# Fitting a nanobody to a DUF952 domain protein

The chemical problem here is a mixed surface. The site, on a DUF952 domain protein from Basidiomycota, is built largely from loops, with nonpolar side chains scattered among charged and polar groups. A binder has to cover the greasy parts without leaving the polar ones cut off from water and short of partners.

Target sequence: MSEKQPAPSTINYVYKIVTASSVNPRYTFPRPIPASHVFALSELEANDGFIHLSTAGQLSGTLNRFFKDDPQVVLLKCDYKRLSGWKVVKWEPASNGANFPHLYAQLEGENVESFKDLVKGQGETSWDAALQRARQEGWLQD

Starting nanobody (VHH): EVQLVESGGGVVQPGGSLRLSCVASRITDSGNLRAWYRQTPGNQRDWLATILFGGQAVYADSVKGRFTVSRDNAKNTVYLQMNSLRPEDTALYYCRDPPHNYWGQGTLVTVSS

In silico complex, binder last:
């Protein structure tokens, strides 16, 4: 098989970055999340035809590039094997050659194991410290 | 391979309505998402709307309030209801199965007096 190396059996979780409802109320979701809840697609995702997901290691680059000015986001944590066992996830290259997980289905509450409000601390110019805190807490896992 | 067949195109006066259909020839594991696009000569395809399995939809600004997408999952069919049609809506209309990136042949809509 000559395809690019996917994120194989060593990946346990993939994450959806959600714009905070305080930034855009279109992305509000109930808490606790009902199993049947369907998360909103962005226009980009609707046009692309898939939902953009990230591994834990990919979150820093994505957040710092596309969410740099947001004061907070929500991360939705999904068990990769459970998600990919029932829904189509393709690992497709970005412009830098790295493969990112793309979900070709709607994302529902039953696909989400837990979520976290990720907030940049005062004076923090990037998401790196917030992500490090989430790892130290044991929530953000590979 | 899934084949998508659009139908319902035709010639209509400005202000008129048309309903397009998109039938998938076979059931797929990718029936969760369907999308509509249109294309005018010399331009790339413009995204119009995407509908989720449960019926929720997202629309491009250019068609919000005039176009409505719906689906009948039992018939493997997606519809595009187009109201208040304008000459600039004249185009070849396509449906898409995003997980497999399949496109239909398109159905022509002409809006002219």
């Amino acid at each position: 098989m000559s395809e690019k190396q996917p994120a194989p059996s060593t990946i346990n979780y993939v994450y959806k970055i959600v714009t905070a409802s305080s930034v855009n109320p279109r992305y509000t979701f109930p808490r606790p999340i009902p199993a049947s809840h369907v998360f909103a697609l962005s226009e980009l995702e609707a046009n692309d035809g898939f939902i953009h997901l990230s591994t834990a290691g990919q979150l820093s680059g994505t957040l710092n590039r596309f969410f740099k000015d947001d004061p907070q986001v929500v991360l939705l944590k999904c068990d990769y094997k459970r998600l990919s066992g029932w829904k189509v996830v393709k690992w497709e290259p970005a412009s830098n050659g790295a493969n990112f997980p793309h979900l070709y289905a709607q994302l529902e509450g039953e696909n989400v194991e837990s979520f976290k409000d990720l907030v940049k601390g005062q004076g923090e110019t990037s998401w790196d410290a917030a992500l490090q805190r989430a790892r130290q807490e044991g929530w953000l896992q590979d | 391979e899934v084949q998508l067949v659009e139908s319902g195109g035709g010639v209509v006066q400005p202000g008129g309505s048309l309903r397009l259909s998109c039938v998938a020839s076979r059931i797929t594991d990718s029936g969760n998402l369907r999308a509509w696009y249109r294309q005018t000569p010399g331009n790339q395809r413009d995204w119009l709307a995407t509908i989720l399995f449960g019926g929720q939809a997202v629309y491009a600004d250019s068609v919000k309030g005039r176009f409505t997408v719906s689906r009948d999952n039992a018939k493997n069919t997606v519809y595009l209801q187009m109201n208040s049609l304008r000459p600039e809506d004249t185009a070849l209309y396509y449906c898409r199965d995003p997980p497999h990136n399949y496109w239909g042949q398109g159905t022509l809509v002409t809006v002219s007096s």

Numbering runs sequentially along each chain and follows no antibody scheme. Every structure, gain, loss and tie described here is computed rather than measured. Each variant makes one edit to the current lead, which at first is the starting nanobody.

## The binder's CDR loops

The first variant carries Gly55Tyr in CDR2, and its modelled complex appears about as stable as that of the current lead. The edit replaces the most flexible residue with a large aromatic one, which offers plenty of surface to bury. Neither version settles into a reliable position on the target, however, so there are no contacts to compare. Gly55 stays.

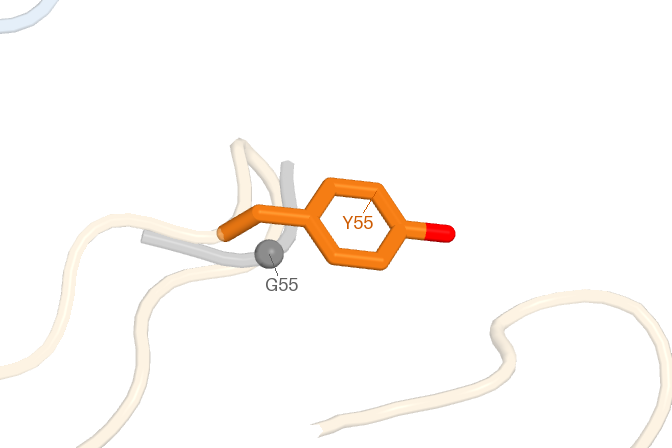
Gly55Tyr on the binder, with the old residue in gray and the new one in orange; target residues are blue in the close-ups, but none is near enough to be drawn here. In every panel, a dashed line is a polar contact in that particular model; a bond that most other predictions lack is treated as absent in the text.

For Pro99Tyr in CDR3, predicted affinity is essentially unaltered. Removing proline frees the backbone, and tyrosine adds an aromatic ring and a hydroxyl, yet the binding mode is uncertain both before and after. A tie under those conditions says little about what the position prefers, and Pro99 is kept.

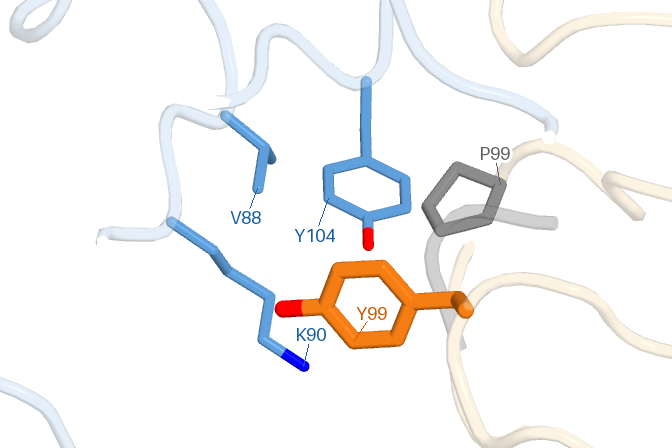
Pro99Tyr on the binder, with target residues Val88, Lys90 and Tyr104.

With Leu33Asn in CDR1, interaction with the target is predicted to be disfavoured relative to the current lead. Asparagine is branched much like leucine but is polar, so a loss of hydrophobic surface is a plausible cause. That is an inference from chemistry alone, since neither version docks convincingly.

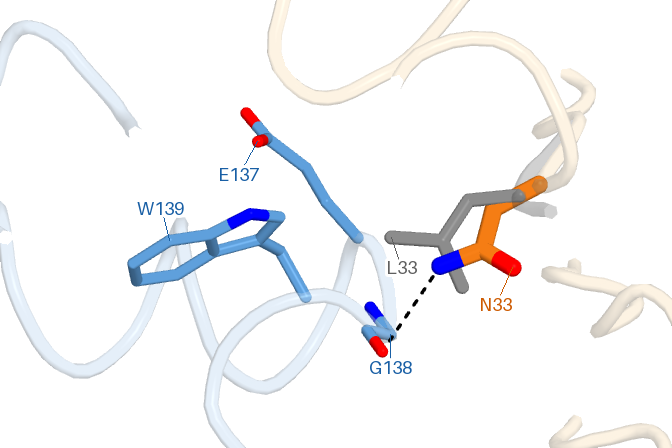
Leu33Asn, with the old binder laid onto the new pose and target residues Glu137, Gly138 and Trp139 drawn.

Given Thr50Phe in CDR2, the variant is expected to fall short of the current lead in binding the target. A small side chain that can hydrogen bond gives way to a bulky nonpolar ring. Either the added size or the missing hydroxyl could matter, and there is no dependable pose to tell them apart.

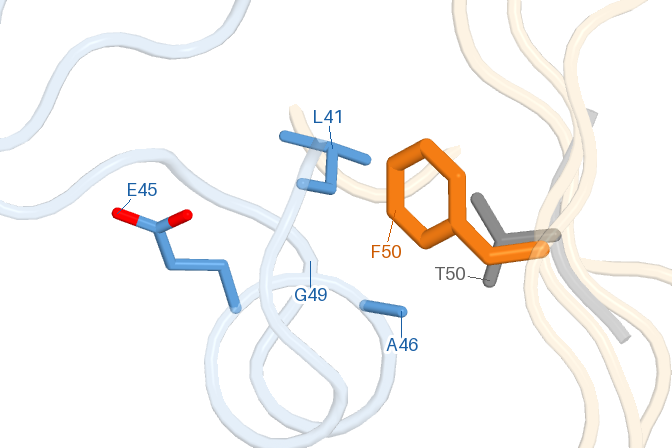
Thr50Phe on the binder, with target residues Leu41, Glu45, Ala46 and Gly49.

Thr50Asn makes predicted binding weaker than the current lead's. The placement again stays unresolved, so contacts offer no explanation. Since a modest polar residue loses ground just as the aromatic one does, polarity alone seems insufficient, and threonine's particular shape or hydroxyl position may count. The starting nanobody remains the lead.

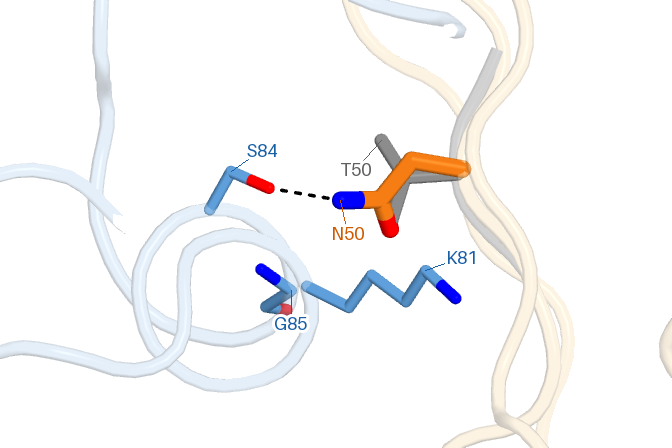
Thr50Asn, with the old binder superimposed on the new pose and target residues Lys81, Ser84 and Gly85 drawn.

Carrying Asp29Phe in CDR1, the modelled complex appears more stable than that of the current lead. The nanobody now takes up a definable position, but its new phenylalanine makes no consistent contact with the target, so direct packing does not explain the gain. Removing a negative charge may help, or the ring may change how CDR1 arranges itself. This variant becomes the current lead.

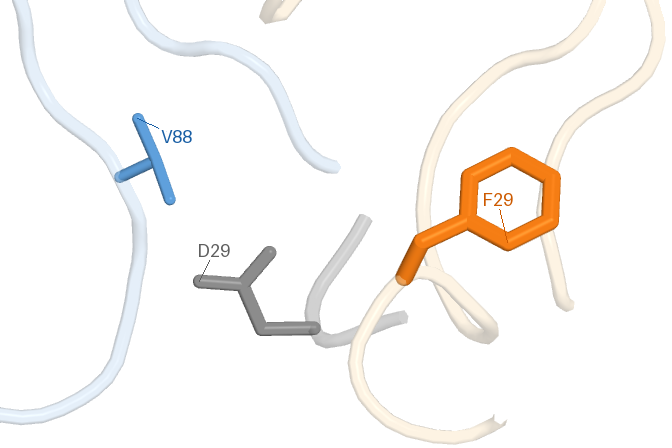
Asp29Phe on the binder, with target residue Val88.

## CDR2 and the target surface around Leu41 and Glu43

Predicted affinity improves when Tyr59His is added to the current lead. The old and new side chains both only graze target Glu43, and the visible changes lie elsewhere. Binder Asn32 comes to rest against target Ala105, and binder Gln56 gains a hydrogen bond to the backbone of target Phe39. The smaller ring may let the loops seat a little differently, which would make the benefit indirect. His59 is carried forward along with Phe29.

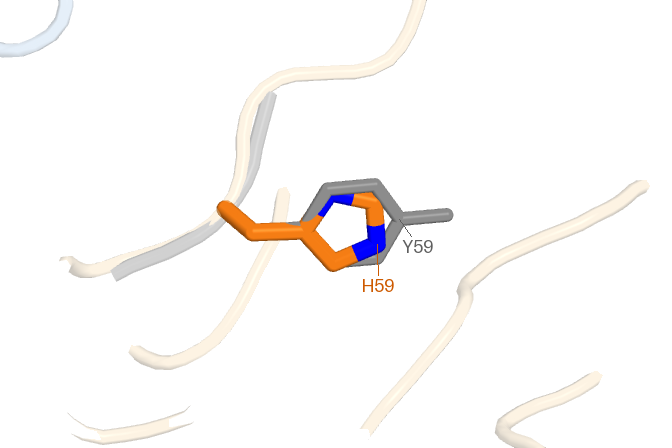
Tyr59His on the binder, with no target residue close enough to be drawn.

Under Leu52Phe, the computed interaction is strongly disfavoured compared with the current lead. In the lead, binder Leu52 lies against target Leu41 and Gln106, bridging stretches that are far apart in sequence. With phenylalanine, the complex no longer has a reliable pose. Both residues are hydrophobic, so the likely trouble is shape: a broad, rigid ring may not fit where a branched aliphatic group does.

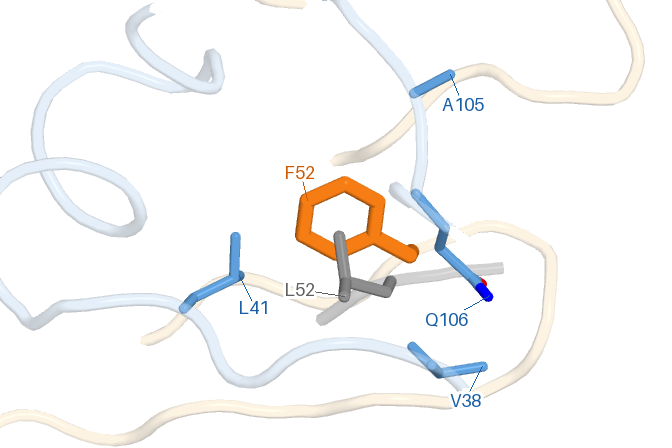
Leu52Phe on the binder, with target residues Val38, Leu41, Ala105 and Gln106.

The Leu52Tyr variant is expected to fall far short of the current lead in binding. A hydroxyl could in principle pair with the amide of target Gln106, but no such arrangement can be established, because the binding mode becomes uncertain. Adding a polar tip to the ring does not seem to make up for leucine's fit against target Leu41 and Gln106.

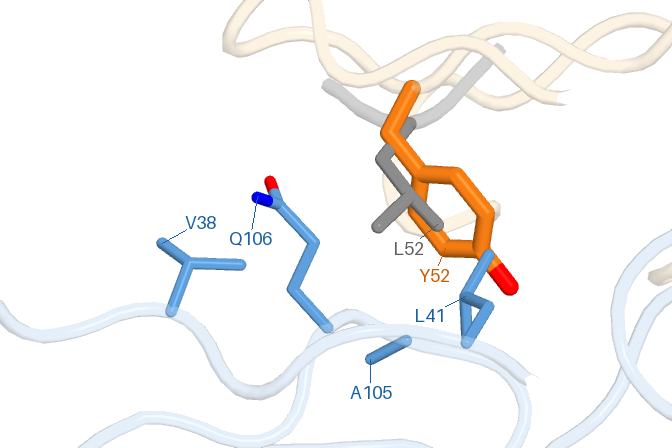
Leu52Tyr on the binder, shown with Val38, Leu41, Ala105 and Gln106 of the target.

## Around the target's Tyr104 to Gln106 loop

Leu33Val makes predicted binding much weaker than the current lead's. Binder Leu33 nestles against target Gly49, Tyr104 and Ala105, whereas the valine variant cannot be placed with confidence. Glycine and alanine project very little from a surface, so their partner has to supply the reach. Valine is still hydrophobic but is shorter and branches nearer the backbone, and it probably cannot span this patch.

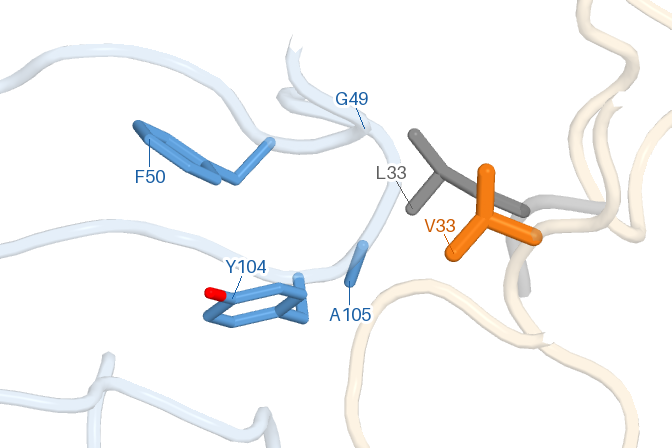
Leu33Val on the binder, with target residues Gly49, Phe50, Tyr104 and Ala105.

With Pro98Met in CDR3, the modelled complex appears far less stable than that of the current lead. Binder Pro98 sits against target Gly49 and Tyr104, sharing that patch with binder Leu33, and methionine leaves no trustworthy pose. Proline restrains its loop and offers a compact ring that often pairs well with aromatic residues. A long, flexible side chain plausibly gives up both advantages.

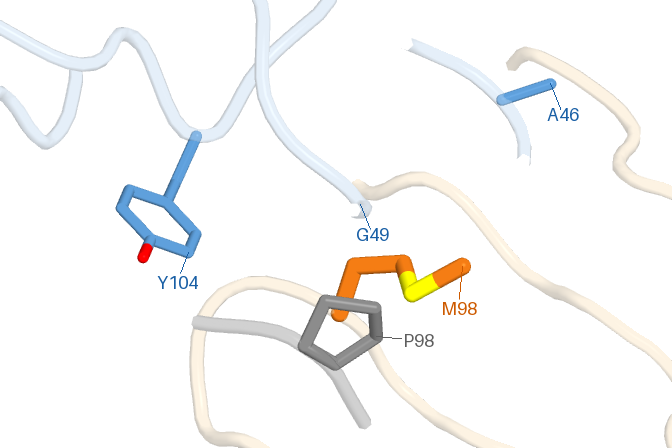
Pro98Met on the binder, with target residues Ala46, Gly49 and Tyr104.

For Pro99Phe, predicted affinity is compromised relative to the current lead. Binder Pro99 touches target Tyr104 and hydrogen bonds through its backbone to target Lys90. Phenylalanine keeps these interactions and adds packing against target Val88 and Lys90, while binder Phe53 gains a backbone hydrogen bond to target Gln106.

The cost shows up elsewhere: binder Leu33 loses contact with target Tyr104, and binder Gln56 loses its bond to the backbone of target Phe39. The ring may be buying local contacts by shifting the rest of the interface. The earlier tie for tyrosine is compatible with this, since that background had no settled interface to disturb. Pro99 stays.

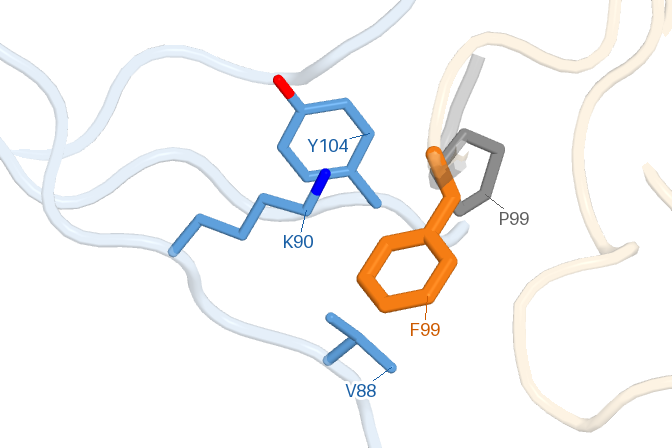
Pro99Phe on the binder, shown with Val88, Lys90 and Tyr104 of the target.

Under Asn32Phe in CDR1, interaction with the target is predicted to be heavily disfavoured against the current lead. Binder Asn32 leans on target Ala105, but phenylalanine finds no lasting partner. The damage also spreads: binder Leu33 comes away from target Tyr104 and Ala105, and the binder's framework Trp47 loses its hydrogen bond to the backbone of target Ala46. This suggests that a bulky nonpolar group here unseats more than its own loop.

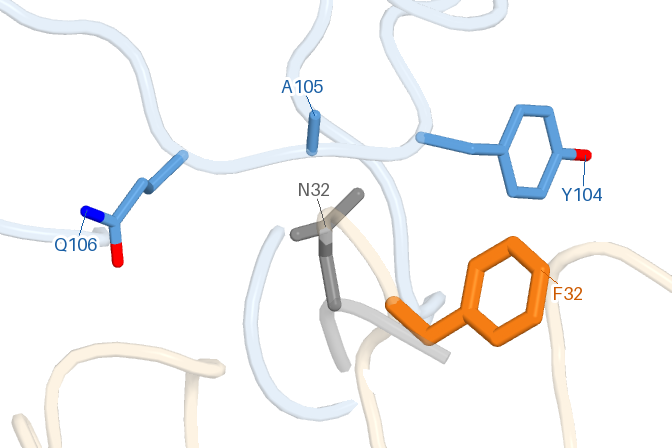
Asn32Phe on the binder, with target residues Tyr104, Ala105 and Gln106.

Given Leu52Trp, binding is expected to fall well below that of the current lead, another large loss. Leucine's contacts with target Leu41 and Gln106 give way to an unresolved complex. Phenylalanine, tyrosine and tryptophan all behave alike here, which supports the idea of a space too tight for an aromatic side chain.

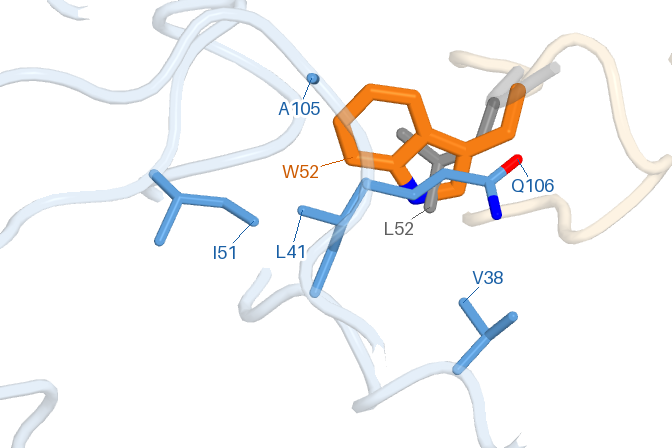
Leu52Trp on the binder, with target residues Val38, Leu41, Ile51, Ala105 and Gln106.

Leu33Gly makes computed binding far weaker than the current lead's. It removes the side chain that covers target Gly49, Tyr104 and Ala105, probably loosens CDR1 as well, and leaves no convincing pose. Taken with the asparagine and valine results, it implies that this position needs both leucine's length and its nonpolar character.

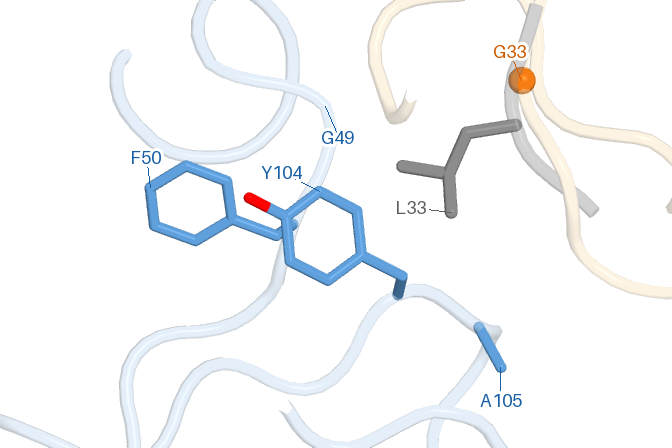
Leu33Gly on the binder, shown with Gly49, Phe50, Tyr104 and Ala105 of the target.

Carrying Asn32Tyr, the modelled complex appears less stable than that of the current lead. Tyrosine keeps asparagine's contact with target Ala105, so the contacts do not account for the drop. The loss is smaller than with phenylalanine, perhaps because a ring is awkward here in either case and a polar tip makes it more tolerable. Asn32 is retained.

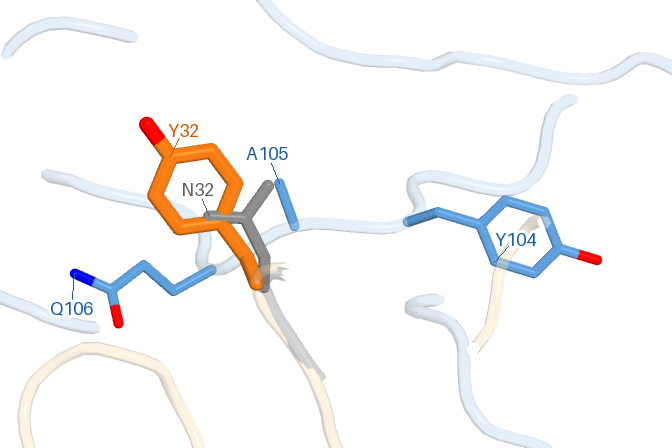
Asn32Tyr on the binder, shown with Tyr104, Ala105 and Gln106 of the target.

For Gly54Ser in CDR2, predicted affinity is improved over the current lead. Binder Gly54 hydrogen bonds through its backbone to target Gln106. Serine preserves that bond and adds a contact with target Val38, so a small side chain seems to fill spare room without displacing the loop. Its hydroxyl shows no hydrogen bond to the target, which makes packing or loop shape the likelier source of the gain. The edit is kept.

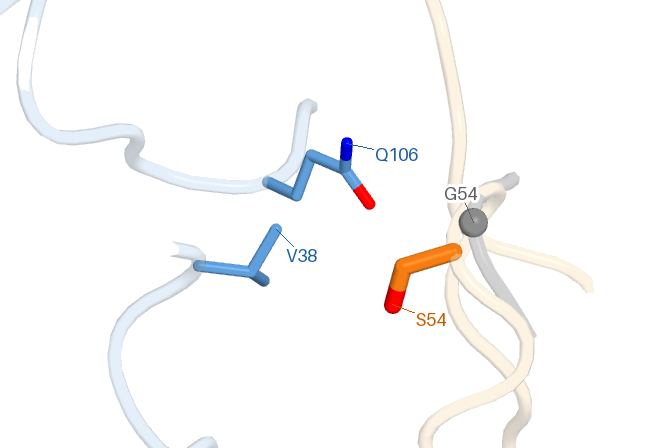
Gly54Ser on the binder, with target residues Val38 and Gln106.

## The interface as a whole

The best design overall combines Asp29Phe, Tyr59His and Gly54Ser. It is predicted to bind far better than the starting nanobody, and its interface is modelled with confidence.

Final sequence: EVQLVESGGGVVQPGGSLRLSCVASRITFSGNLRAWYRQTPGNQRDWLATILFSGQAVHADSVKGRFTVSRDNAKNTVYLQMNSLRPEDTALYYCRDPPHNYWGQGTLVTVSS

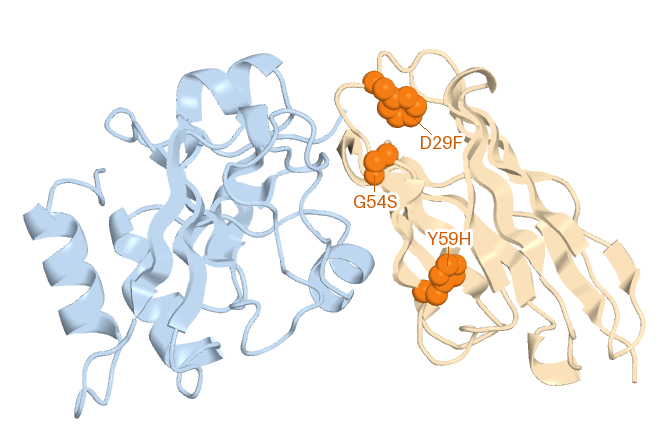
The whole final complex, with the target in pale blue, the binder in pale orange and the side chains that differ from the start as orange spheres.

Much of the polar recognition in this model uses the target's backbone. Binder Trp47 and Thr50 hydrogen bond to the main chain of target Ala46, binder Tyr37 to that of Asn47, and binder Arg96 to that of Asp48. Binder Gln56 now bonds to the backbone of target Leu41. Target Gln106 meets the backbones of binder Phe53 and Ser54 and also touches binder Asn32. Binder Trp47 and Val58 cover the target's helical Glu43 and Ala46. Binder Asp61 places a like charge near that glutamate, a possible liability that no variant tests.

For this target, the predictions favour compact, closely fitted nonpolar side chains at the heart of the binder's interface. That means leucine at 33 and proline at 98 over target Gly49 and Tyr104, proline at 99 beside target Lys90 and Tyr104, and leucine at 52 against target Leu41 and Gln106. Around them, they favour small polar residues: asparagine at 32, threonine at 50 and serine at 54. Phenylalanine at 29 and histidine at 59 are also preferred, apparently for indirect reasons. They argue against shortening binder Leu33 or making it polar, replacing Thr50 or either CDR3 proline, and putting aromatic rings at 32 or 52, where extra bulk seems to cost more in fit than it returns in contact.